Recognition of a DUF6455 protein by a series of antibody Fv variants

The target, a DUF6455 domain-containing protein from Pseudooceanicola: MGFFSRLVKHEALFQGMSEKLGVDFGRFILRDADMVGDYRGAVLACAACREGEACAKWQANHDTARSAPSYCRNKRLLESLRGD

The starting Fv: VH: EVQLLESGGGLVQPGGSLRLSCAASGFGKGYYSESWVRQAPGKGLEWVSSIKWINGNTYYADSVKGRFTISRDNSKNTLYLQMNSLRAEDTAVYYCARKGPPTKKHPGGMSVWGQGTTVTVSS VL: QAVLTQPASLSASPGASASLTCTLRSGFSVGGYNIYWYQQKPGSPPQYLLRYKSDSNKQQGSGVPSRFSGSKDASANAGILLISGLQSEDEADYYCMISRNGIYVFGGGTKLTVL

Here is the predicted structure of the unmutated complex.
């Protein structure tokens, strides 16, 4: 799997994780454009994650969640943005 | 409520070094970034450096790049500013401040400030 | 050239209104930025007042009276802090701020005198 394809896959995983935790990153970006950098950094952190298969399986088994799995590199970011 | 307390200021000669600390007391929800902001005598506010709590990314004003290092010890809930190669123009009161994330229920600006600590760089 | 320009001083009478401007340099469009406002009284750290991007995207700081409000003048490329019903305690320095790409920029500040 090439670098670009890995980025696309992990962007989808990040967006899926955000959805399960009820985090709408698009809304936060509209409020504060500085969040664009955080979004990009989150996708890159996710692309460096070696738990992509576990992440996809976890997402398939959860409709919603209050917390991200312990291995998620974006756990602190997403949980800090919950509850909007 | 979070309270911030700076320390480590003092008188130092040009070319010297100093480390500022900002201890946070209380458990505050929803902070997003921490910053050092300075104010020279009789002058306005100047942003110096920030660290994002969430991912550890650091940012610096051009005037301090390569000389100052921002860091954080999460176990002590303490922010640091290591200042090296100090110059007379670094003379200021240094504040630490916290900014919340862009949610409806968090403050949108730098809403928590310390009282400041004074750095004087003089021969 | 400064990114944010504020007039150095402004005077207004008690009970009147003051309109403090924060003009962005050419190359920065005010419509794309949150404009943050801070008040600073002598001997004290700054205090966050409010942010304004648009009428549907704004936030009053905790405990900040509603007589403080934000707006923008697109033709002047400026953010505006309006203080209505001026009181003697409103005499202070006022700073605007913007952010982009993880950095922050403050204006030079306006000293508001209430007399």
């Amino acid at each position: 799997m090439g670098f670009f394809s890995r980025l696309v896959k992990h962007e989808a995983l990040f967006q899926g994780m955000s959805e399960k935790l009820g985090v709408d990153f698009g809304r936060f970006i509209l409020r504060d454009a500085d969040m664009v950098g955080d979004y990009r950094g989150a996708v890159l952190a996710c692309a460096a994650c070696r738990e992509g298969e576990a992440c996809a399986k976890w997402q398939a088994n959860h409709d919603t969640a209050r917390s991200a799995p312990s291995y998620c590199r974006n756990k602190r970011l997403l949980e800090s943005l919950r509850g909007d | 409520e979070v309270q911030l307390l700076e320390s480590g200021g003092g008188l130092v000669q040009p070319g010297g070094s100093l480390r500022l600390s900002c201890a946070a007391s209380g458990f505050g929800k929803g902070y997003y970034s921490e910053s050092w902001v300075r104010q020279a005598p009789g002058k306005g506010l100047e942003w110096v450096s920030s660290i994002k709590w969430i991912n550890g990314n650091t940012y610096y004003a051009d005037s301090v790049k390569g000389r100052f290092t921002i860091s954080r010890d999460n176990s002590k809930n303490t922010l640091y500013l290591q200042m090296n190669s100090l110059r007379a123009e670094d003379t200021a009161v240094y504040y630490c401040a916290r900014k919340g994330p862009p949610t409806k229920k968090h403050p949108g600006g730098m809403s928590v400030w310390g009282q400041g600590t004074t750095v004087t760089v003089s021969s | 050239q400064a990114v944010l320009t504020q007039p150095a001083s402004l005077s207004a009478s008690p009970g009147a209104s003051a309109s403090l401007t924060c003009t962005l340099r050419s190359g920065f469009s005010v419509g794309g930025y949150n404009i943050y406002w801070y008040q600073q009284k002598p001997g004290s750290p700054p205090q966050y007042l409010l942010r304004y991007k648009s009428d549907s995207n704004k936030q009053q700081g905790s405990g900040v009276p509603s007589r403080f409000s934000g707006s923008k003048d697109a033709s002047a490329n400026a953010g505006i802090l309006l203080i209505s019903g001026l009181q003697s305690e409103d005499e202070a320095d006022y700073y605007c701020m913007i952010s982009r790409n993880g950095i922050y920029v403050f204006g030079g500040g306006t000293k508001l005198t209430v007399l």

The site is largely helical and draws on two stretches of the target. One runs from R27 to D38 and mixes the hydrophobic F28, L30 and M35 with R31 and three acids, D32 (in a loop), D34 and D38. The other presents R76, L77, S80 and L81. Antibody residues carry the label VH or VL and are numbered sequentially along each chain; unlabelled residues belong to the target.

In the starting Fv, VH K52 forms a salt bridge with D38 and VH K99 another with D32. VH Y32 lies against M35 and D38, VH P102 covers F28, D32 and M35, and VH W53, VH I54 and VH P101 meet R76, L77 and L81 respectively. The light chain supplies hydrogen bonds to D34 and to the backbone of L30 and R31. All structures and outcomes here are computed, and none has been checked by experiment. Each mutant is compared with the reference, the best design so far, which at first is the starting Fv.

1. VL Y104->K is predicted to bind more tightly and becomes the reference. The tyrosine, in CDR-L3, has no lasting contact with the target, whereas the lysine forms a salt bridge with D34. Giving this acid a countercharge is the likely source of the gain. The heavy chain adjusts as well, with VH Y31 taking over from VH Y32 the packing against M35 and D38 and the hydrogen bond to D38.

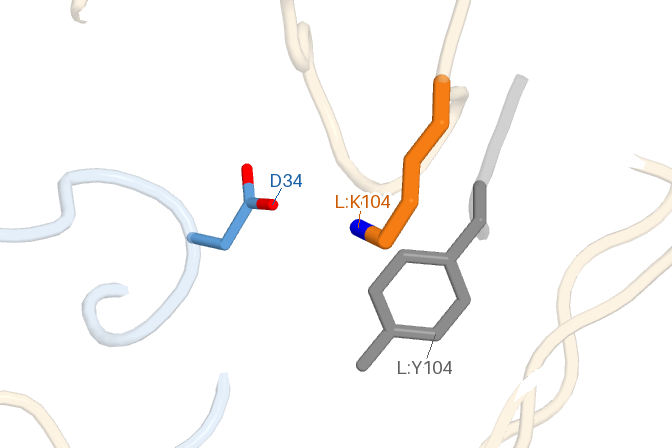
VL Y104->K beside D34, with the old side chain gray, the new one orange and the target's residues blue. The close-ups each come from a single predicted structure, whose polar contacts are dashed; the text goes by what most predictions agree on, which may be fewer bonds.

2. VH K104->H scores far below the reference. This CDR-H3 lysine makes a backbone hydrogen bond to D84, and with histidine the Fv cannot be placed reliably on the target. Histidine has the same backbone groups, so that contact alone does not explain the loss.

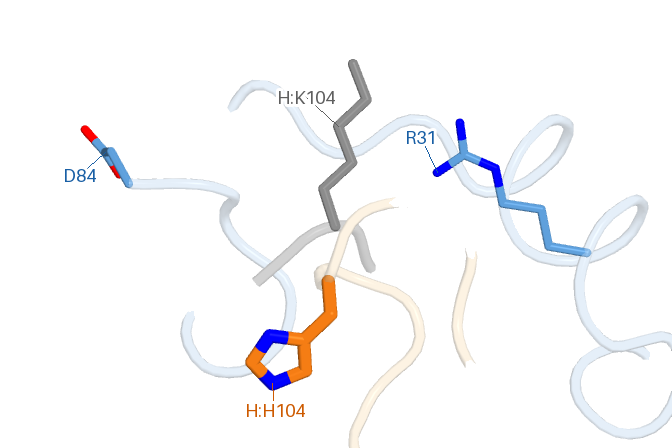
VH K104->H with R31 and D84 of the target.

3. With VH N55->Y/K105->W, the Fv is predicted to bind more weakly. In CDR-H2, the asparagine's hydrogen bond to D38 gives way to a tyrosine that rests on G41, A42 and L77 and bonds to N74. In CDR-H3, tryptophan reaches D24, R27 and F28 and makes a backbone hydrogen bond to R31, where lysine has no regular partner. The Fv shifts, however, and VL R51 leaves R31. The two large rings may win their contacts at the expense of the original fit.

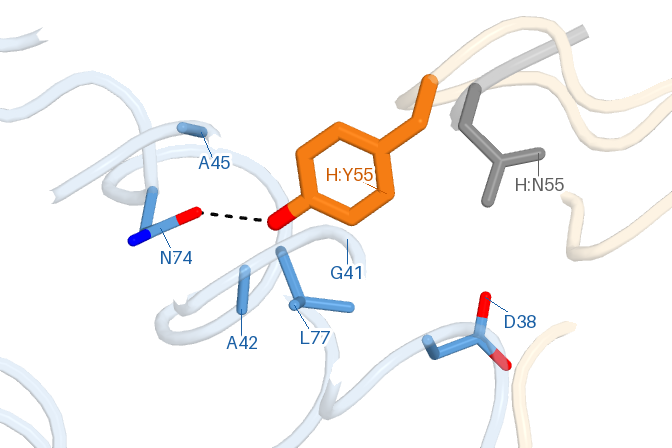
VH N55->Y among target residues D38, G41, A42, A45, N74 and L77.

4. VH K52->Y/H106->L is predicted to bind far worse, and no dependable model of the complex emerges. In the reference, VH K52 of CDR-H2 lies against D38, pairs with its charge and bonds to the backbone of D34, while VH H106 of CDR-H3 makes no persistent contact. Removal of the salt bridge is the more plausible cause, although the two replacements are not tested apart.

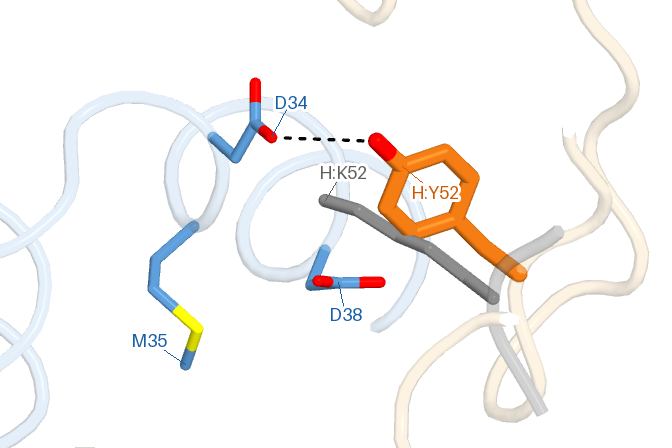
VH K52->Y with D34, M35 and D38 of the target.

5. The framework replacement VL R51->S scores far below the reference and leaves the binding mode uncertain. The arginine lies against R31, close enough that their like charges might seem a liability. Guanidinium groups can stack, however, and the short serine may forfeit useful packing or support for the neighbouring loops.

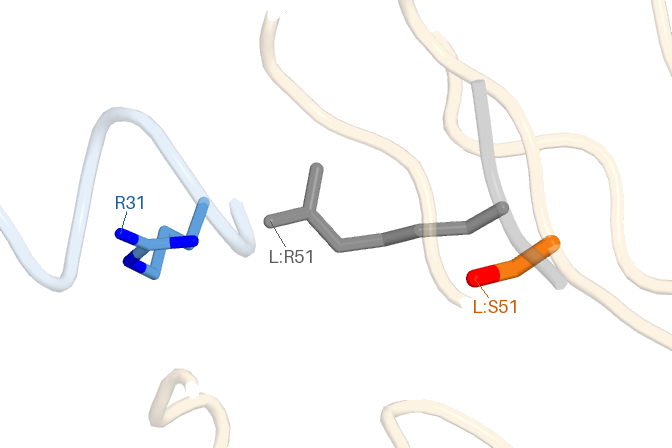
VL R51->S next to target R31.

6. VH P102->L is predicted to bind much more weakly. The proline, in CDR-H3, covers F28, D32 and M35, and its backbone accepts a hydrogen bond from R31. The leucine mutant finds no well-defined position on the target. Hydrophobicity alone seems insufficient here, perhaps because a branched aliphatic group fits this partly acidic patch poorly.

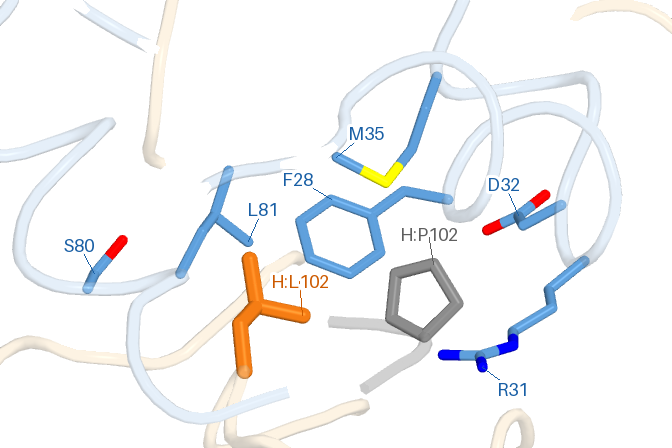
VH P102->L, superimposed on the reference pose, with target residues F28, R31, D32, M35, S80 and L81.

7. VL G102->N scores above the reference and is carried forward along with VL K104. The backbone hydrogen bond from this CDR-L3 position to D34 survives, and the new side chain also settles against that aspartate. A small polar group probably helps to enclose the acid without crowding its other partners.

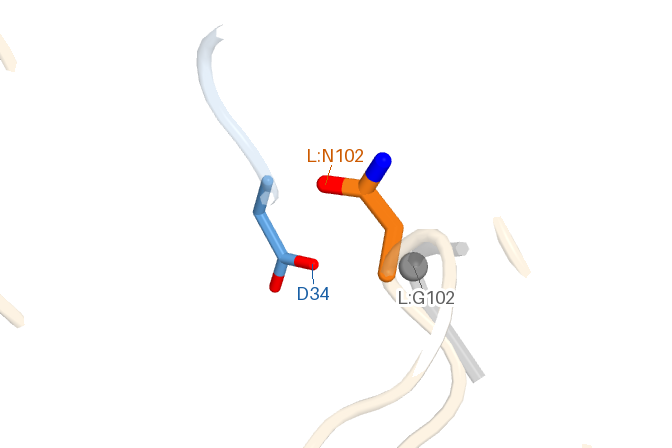
VL G102->N beside target D34.

8. VL S99->D/R100->A, a pair of CDR-L3 replacements, is predicted to bind far worse. The serine donates a hydrogen bond to D34, whereas the aspartate brings a negative charge close to both D32 and D34. The arginine only grazes D34, and alanine has no stable contact. Repulsion is the natural reading, and both replacements could contribute, since each makes the loop more negative.

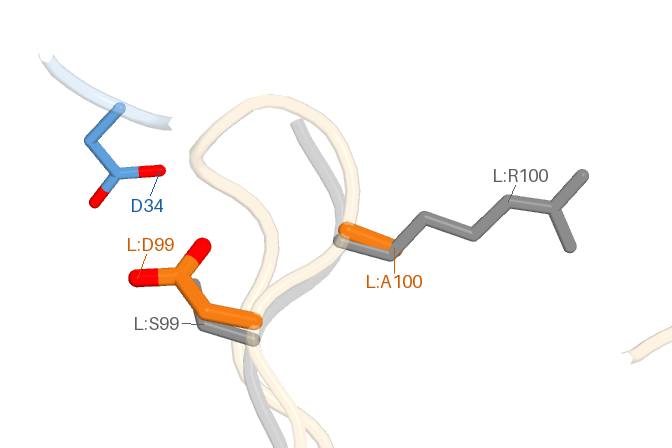
VL S99->D/R100->A with target D34.

9. The mutant VH P101->Y/VL S99->N scores far below the reference, and its complex cannot be modelled with confidence. It replaces a CDR-H3 proline that rests on L81 and the serine that bonds to D34. Either larger side chain might disturb a close fit, and the blame cannot be divided.

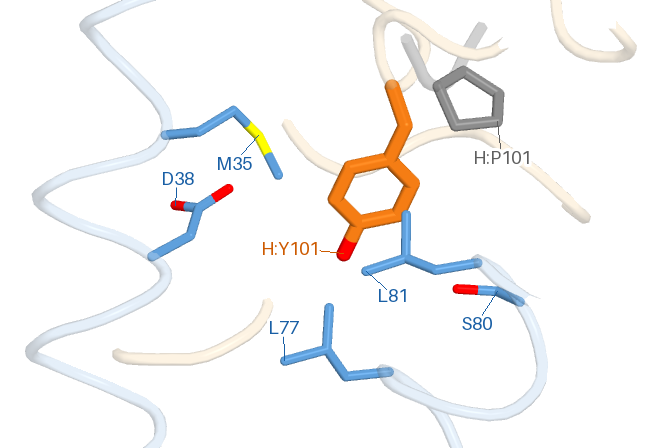
VH P101->Y with target residues M35, D38, L77, S80 and L81.

10. VH G30->S/VL N102->G is predicted to bind worse. At the CDR-H1 position, glycine and serine alike just brush S80. The light-chain reversion keeps its backbone hydrogen bond to D34 but gives up the side-chain packing, while VL N101 gains a backbone bond to the same acid. The direction agrees with mutant 7, though the serine may share the cost.

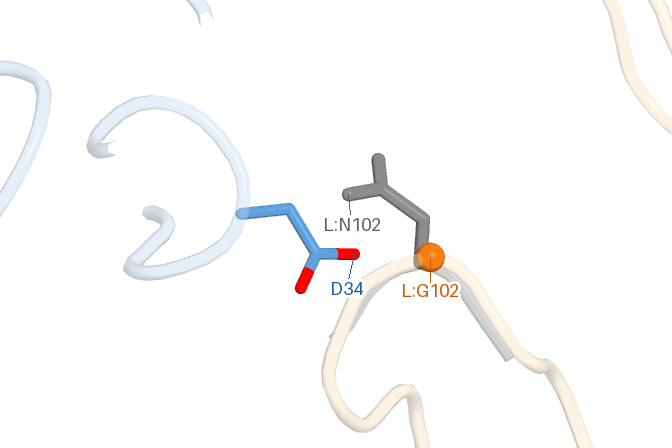
VL N102->G beside target D34.

11. VL N102->Y scores below the reference. Tyrosine retains the packing and backbone bond to D34 and adds a hydrogen bond to that residue's main chain. Nearby, however, D38 loses its packing with VH K52 and its hydrogen bond from VH N55. The ring appears to serve one acid while disturbing the contacts of the next along the helix.

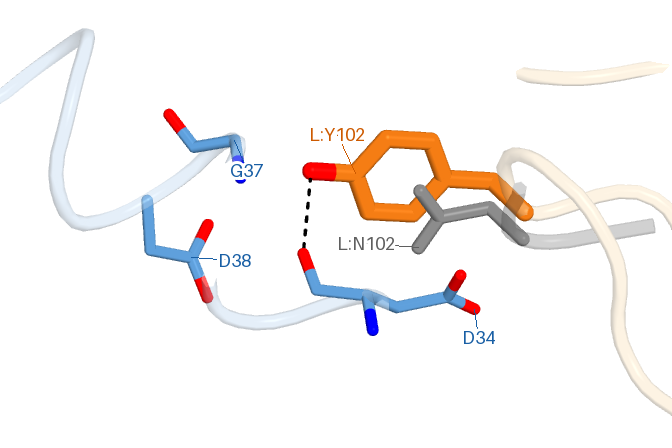
VL N102->Y with D34, G37 and D38 of the target.

12. VH W53->N/P102->Y is predicted to bind better, and both replacements enter the reference. In CDR-H2, asparagine gives up the tryptophan's contact with R76. In CDR-H3, tyrosine covers F28, D32 and M35 as proline does, and exchanges the contacts with R31 for a hydrogen bond to D32. The backbone of VH K104 now bonds to R31, and VH Y31 and VH I54 reach S80. Against this, VH K52 loses its bond to the D34 backbone, VH N55 its bond to D38, and VH T103 its packing on F28. A side chain that can both pack and donate a hydrogen bond may explain the contrast with leucine in mutant 6, but neither replacement can be credited alone.

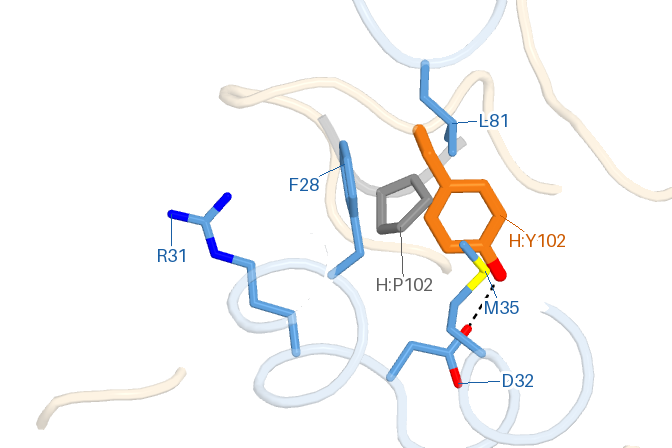
VH P102->Y among target residues F28, R31, D32, M35 and L81.

13. VH N55->E scores about level with the reference and is not retained. The asparagine by now only skims D38, and glutamate has equally little to do with L77. VH I54 gains a backbone hydrogen bond to R76, while VH Y31 and VH K52 no longer pack against D38. These changes may roughly cancel.

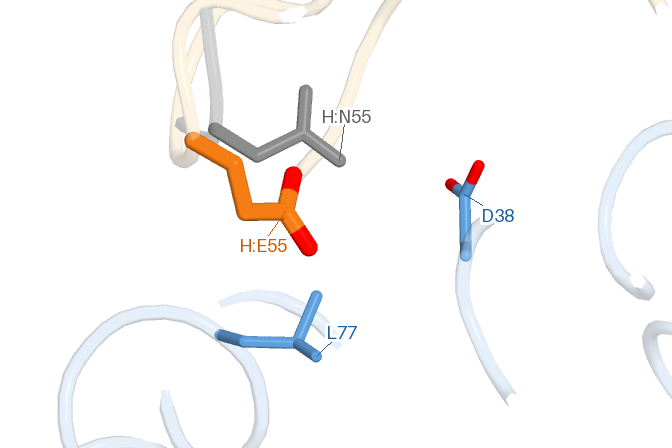
VH N55->E with D38 and L77 of the target.

14. With VH I54->D, the Fv is predicted to bind much more weakly and has no trustworthy placement. The CDR-H2 isoleucine sits against R76, L77 and S80. Although an acid might seem suited to R76, the result suggests that this spot needs nonpolar surface, and that burying a carboxylate beside L77 is costly.

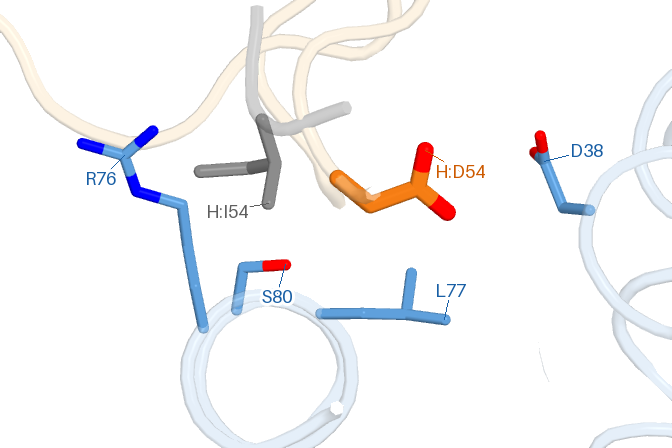
VH I54->D with target residues D38, R76, L77 and S80.

15. VH Y31->N scores far below the reference. This CDR-H1 tyrosine spans both stretches of the site, touching M35, D38, L77, S80 and L81 and hydrogen bonding to D38. Asparagine reaches only L81. VH K52 and VH N55 recover their earlier hydrogen bonds, but those from VH K104 to R31 and from VL N102 to the D34 backbone disappear. The ring's broad coverage is probably what the smaller amide cannot supply.

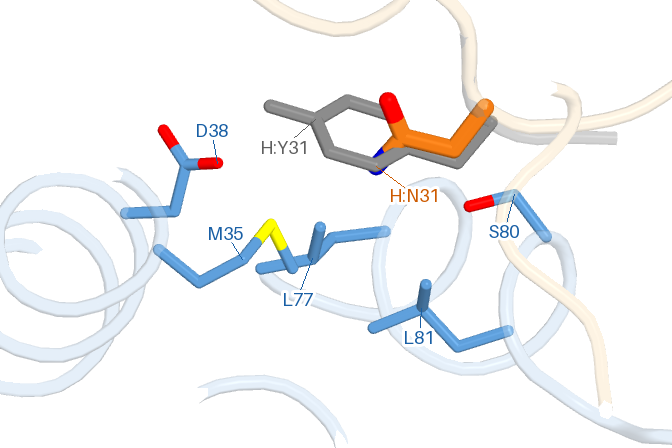
VH Y31->N among target residues M35, D38, L77, S80 and L81.

16. VL S99->N/N102->R is predicted to bind far worse. Both original residues hydrogen bond to D34, and neither successor does. The new asparagine makes only glancing contact with D32, and the arginine lies on G37, near the like charge of R40. VL N57 also loses its bond to the L30 backbone, and new bonds from VH N57 to D38 and VH Y102 to D34 do not compensate. Added positive charge seems to help only where it meets an acid.

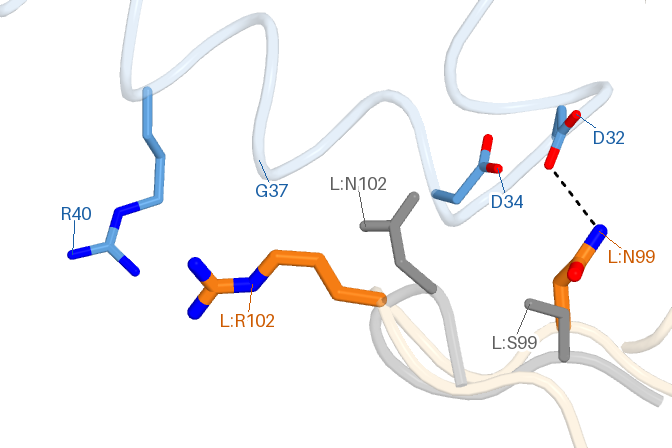
VL S99->N/N102->R with target residues D32, D34, G37 and R40.

17. VH G30->S, this time on its own, scores far below the reference. Serine adds only a faint touch on G83 to the marginal one on S80. Its neighbour VH Y31, however, loses M35 and D38, including the hydrogen bond, and new CDR-H2 contacts with D34, D38 and R76 do not make up the difference. Glycine may permit a backbone conformation that seats the tyrosine.

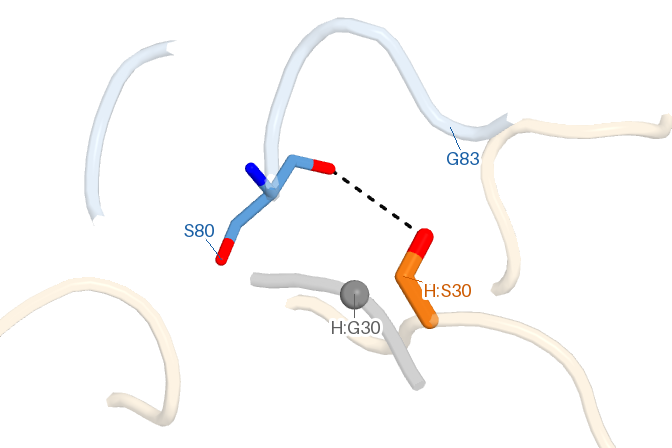
VH G30->S near S80 and G83 of the target.

18. VH T103->A is predicted to bind about as well as the reference, which stays unchanged. The CDR-H3 threonine is at the very edge of contact with F28 and R31, as is alanine, which also brushes G83. The threonine side chain appears to contribute little in this setting.

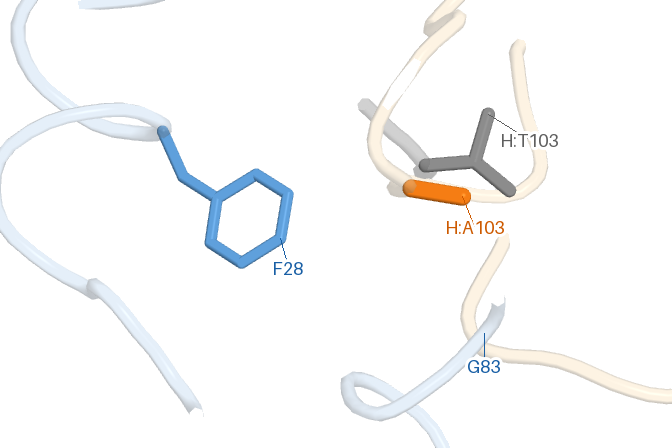
VH T103->A with F28 and G83 of the target.

The best design of the series is mutant 12, which carries VH W53->N/P102->Y and VL G102->N/Y104->K. It is predicted to bind far better than the starting Fv, and its interface is modelled with confidence.

Its sequence: VH: EVQLLESGGGLVQPGGSLRLSCAASGFGKGYYSESWVRQAPGKGLEWVSSIKNINGNTYYADSVKGRFTISRDNSKNTLYLQMNSLRAEDTAVYYCARKGPYTKKHPGGMSVWGQGTTVTVSS VL: QAVLTQPASLSASPGASASLTCTLRSGFSVGGYNIYWYQQKPGSPPQYLLRYKSDSNKQQGSGVPSRFSGSKDASANAGILLISGLQSEDEADYYCMISRNNIKVFGGGTKLTVL

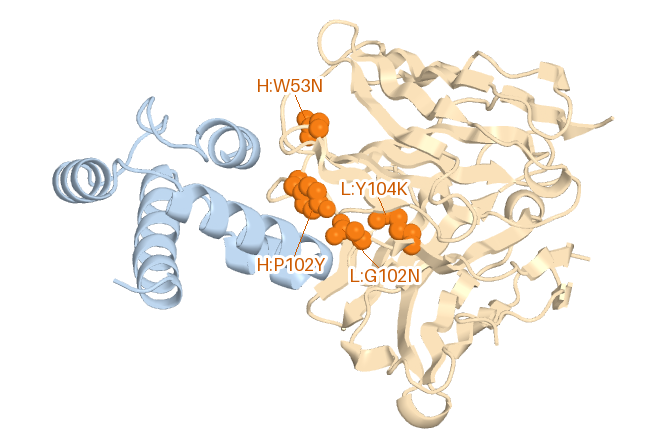
The whole final complex, with the target pale blue, the Fv pale orange and the side chains that differ from the start as orange spheres.

The predictions favor a binder that gives each of the three central acids a lysine partner: VH K99 for D32, VL K104 for D34 and VH K52 for D38. Around D34 they favor compact, neutral hydrogen bonders, serine at VL 99 and asparagine at VL 102, aided by the CDR-L3 backbone. VL N34 and VL N57 hold the target's main chain at R31 and L30.

For packing, the models favor tyrosine at VH 31, bridging M35 and the L77 to L81 surface while bonding to D38, and the nonpolar isoleucine at VH 54. Tyrosine at VH 102, tested only together with asparagine at VH 53, covers F28 and M35 while bonding to D32. VH G30, VH K104 and VL R51 are best kept despite their modest contacts, whereas VH 55 accepts glutamate and VH 103 accepts alanine. The predictions disfavor acids facing D32, D34 or L77, an arginine near R40, leucine at VH 102, and bulky groups that gain contacts by displacing those already made.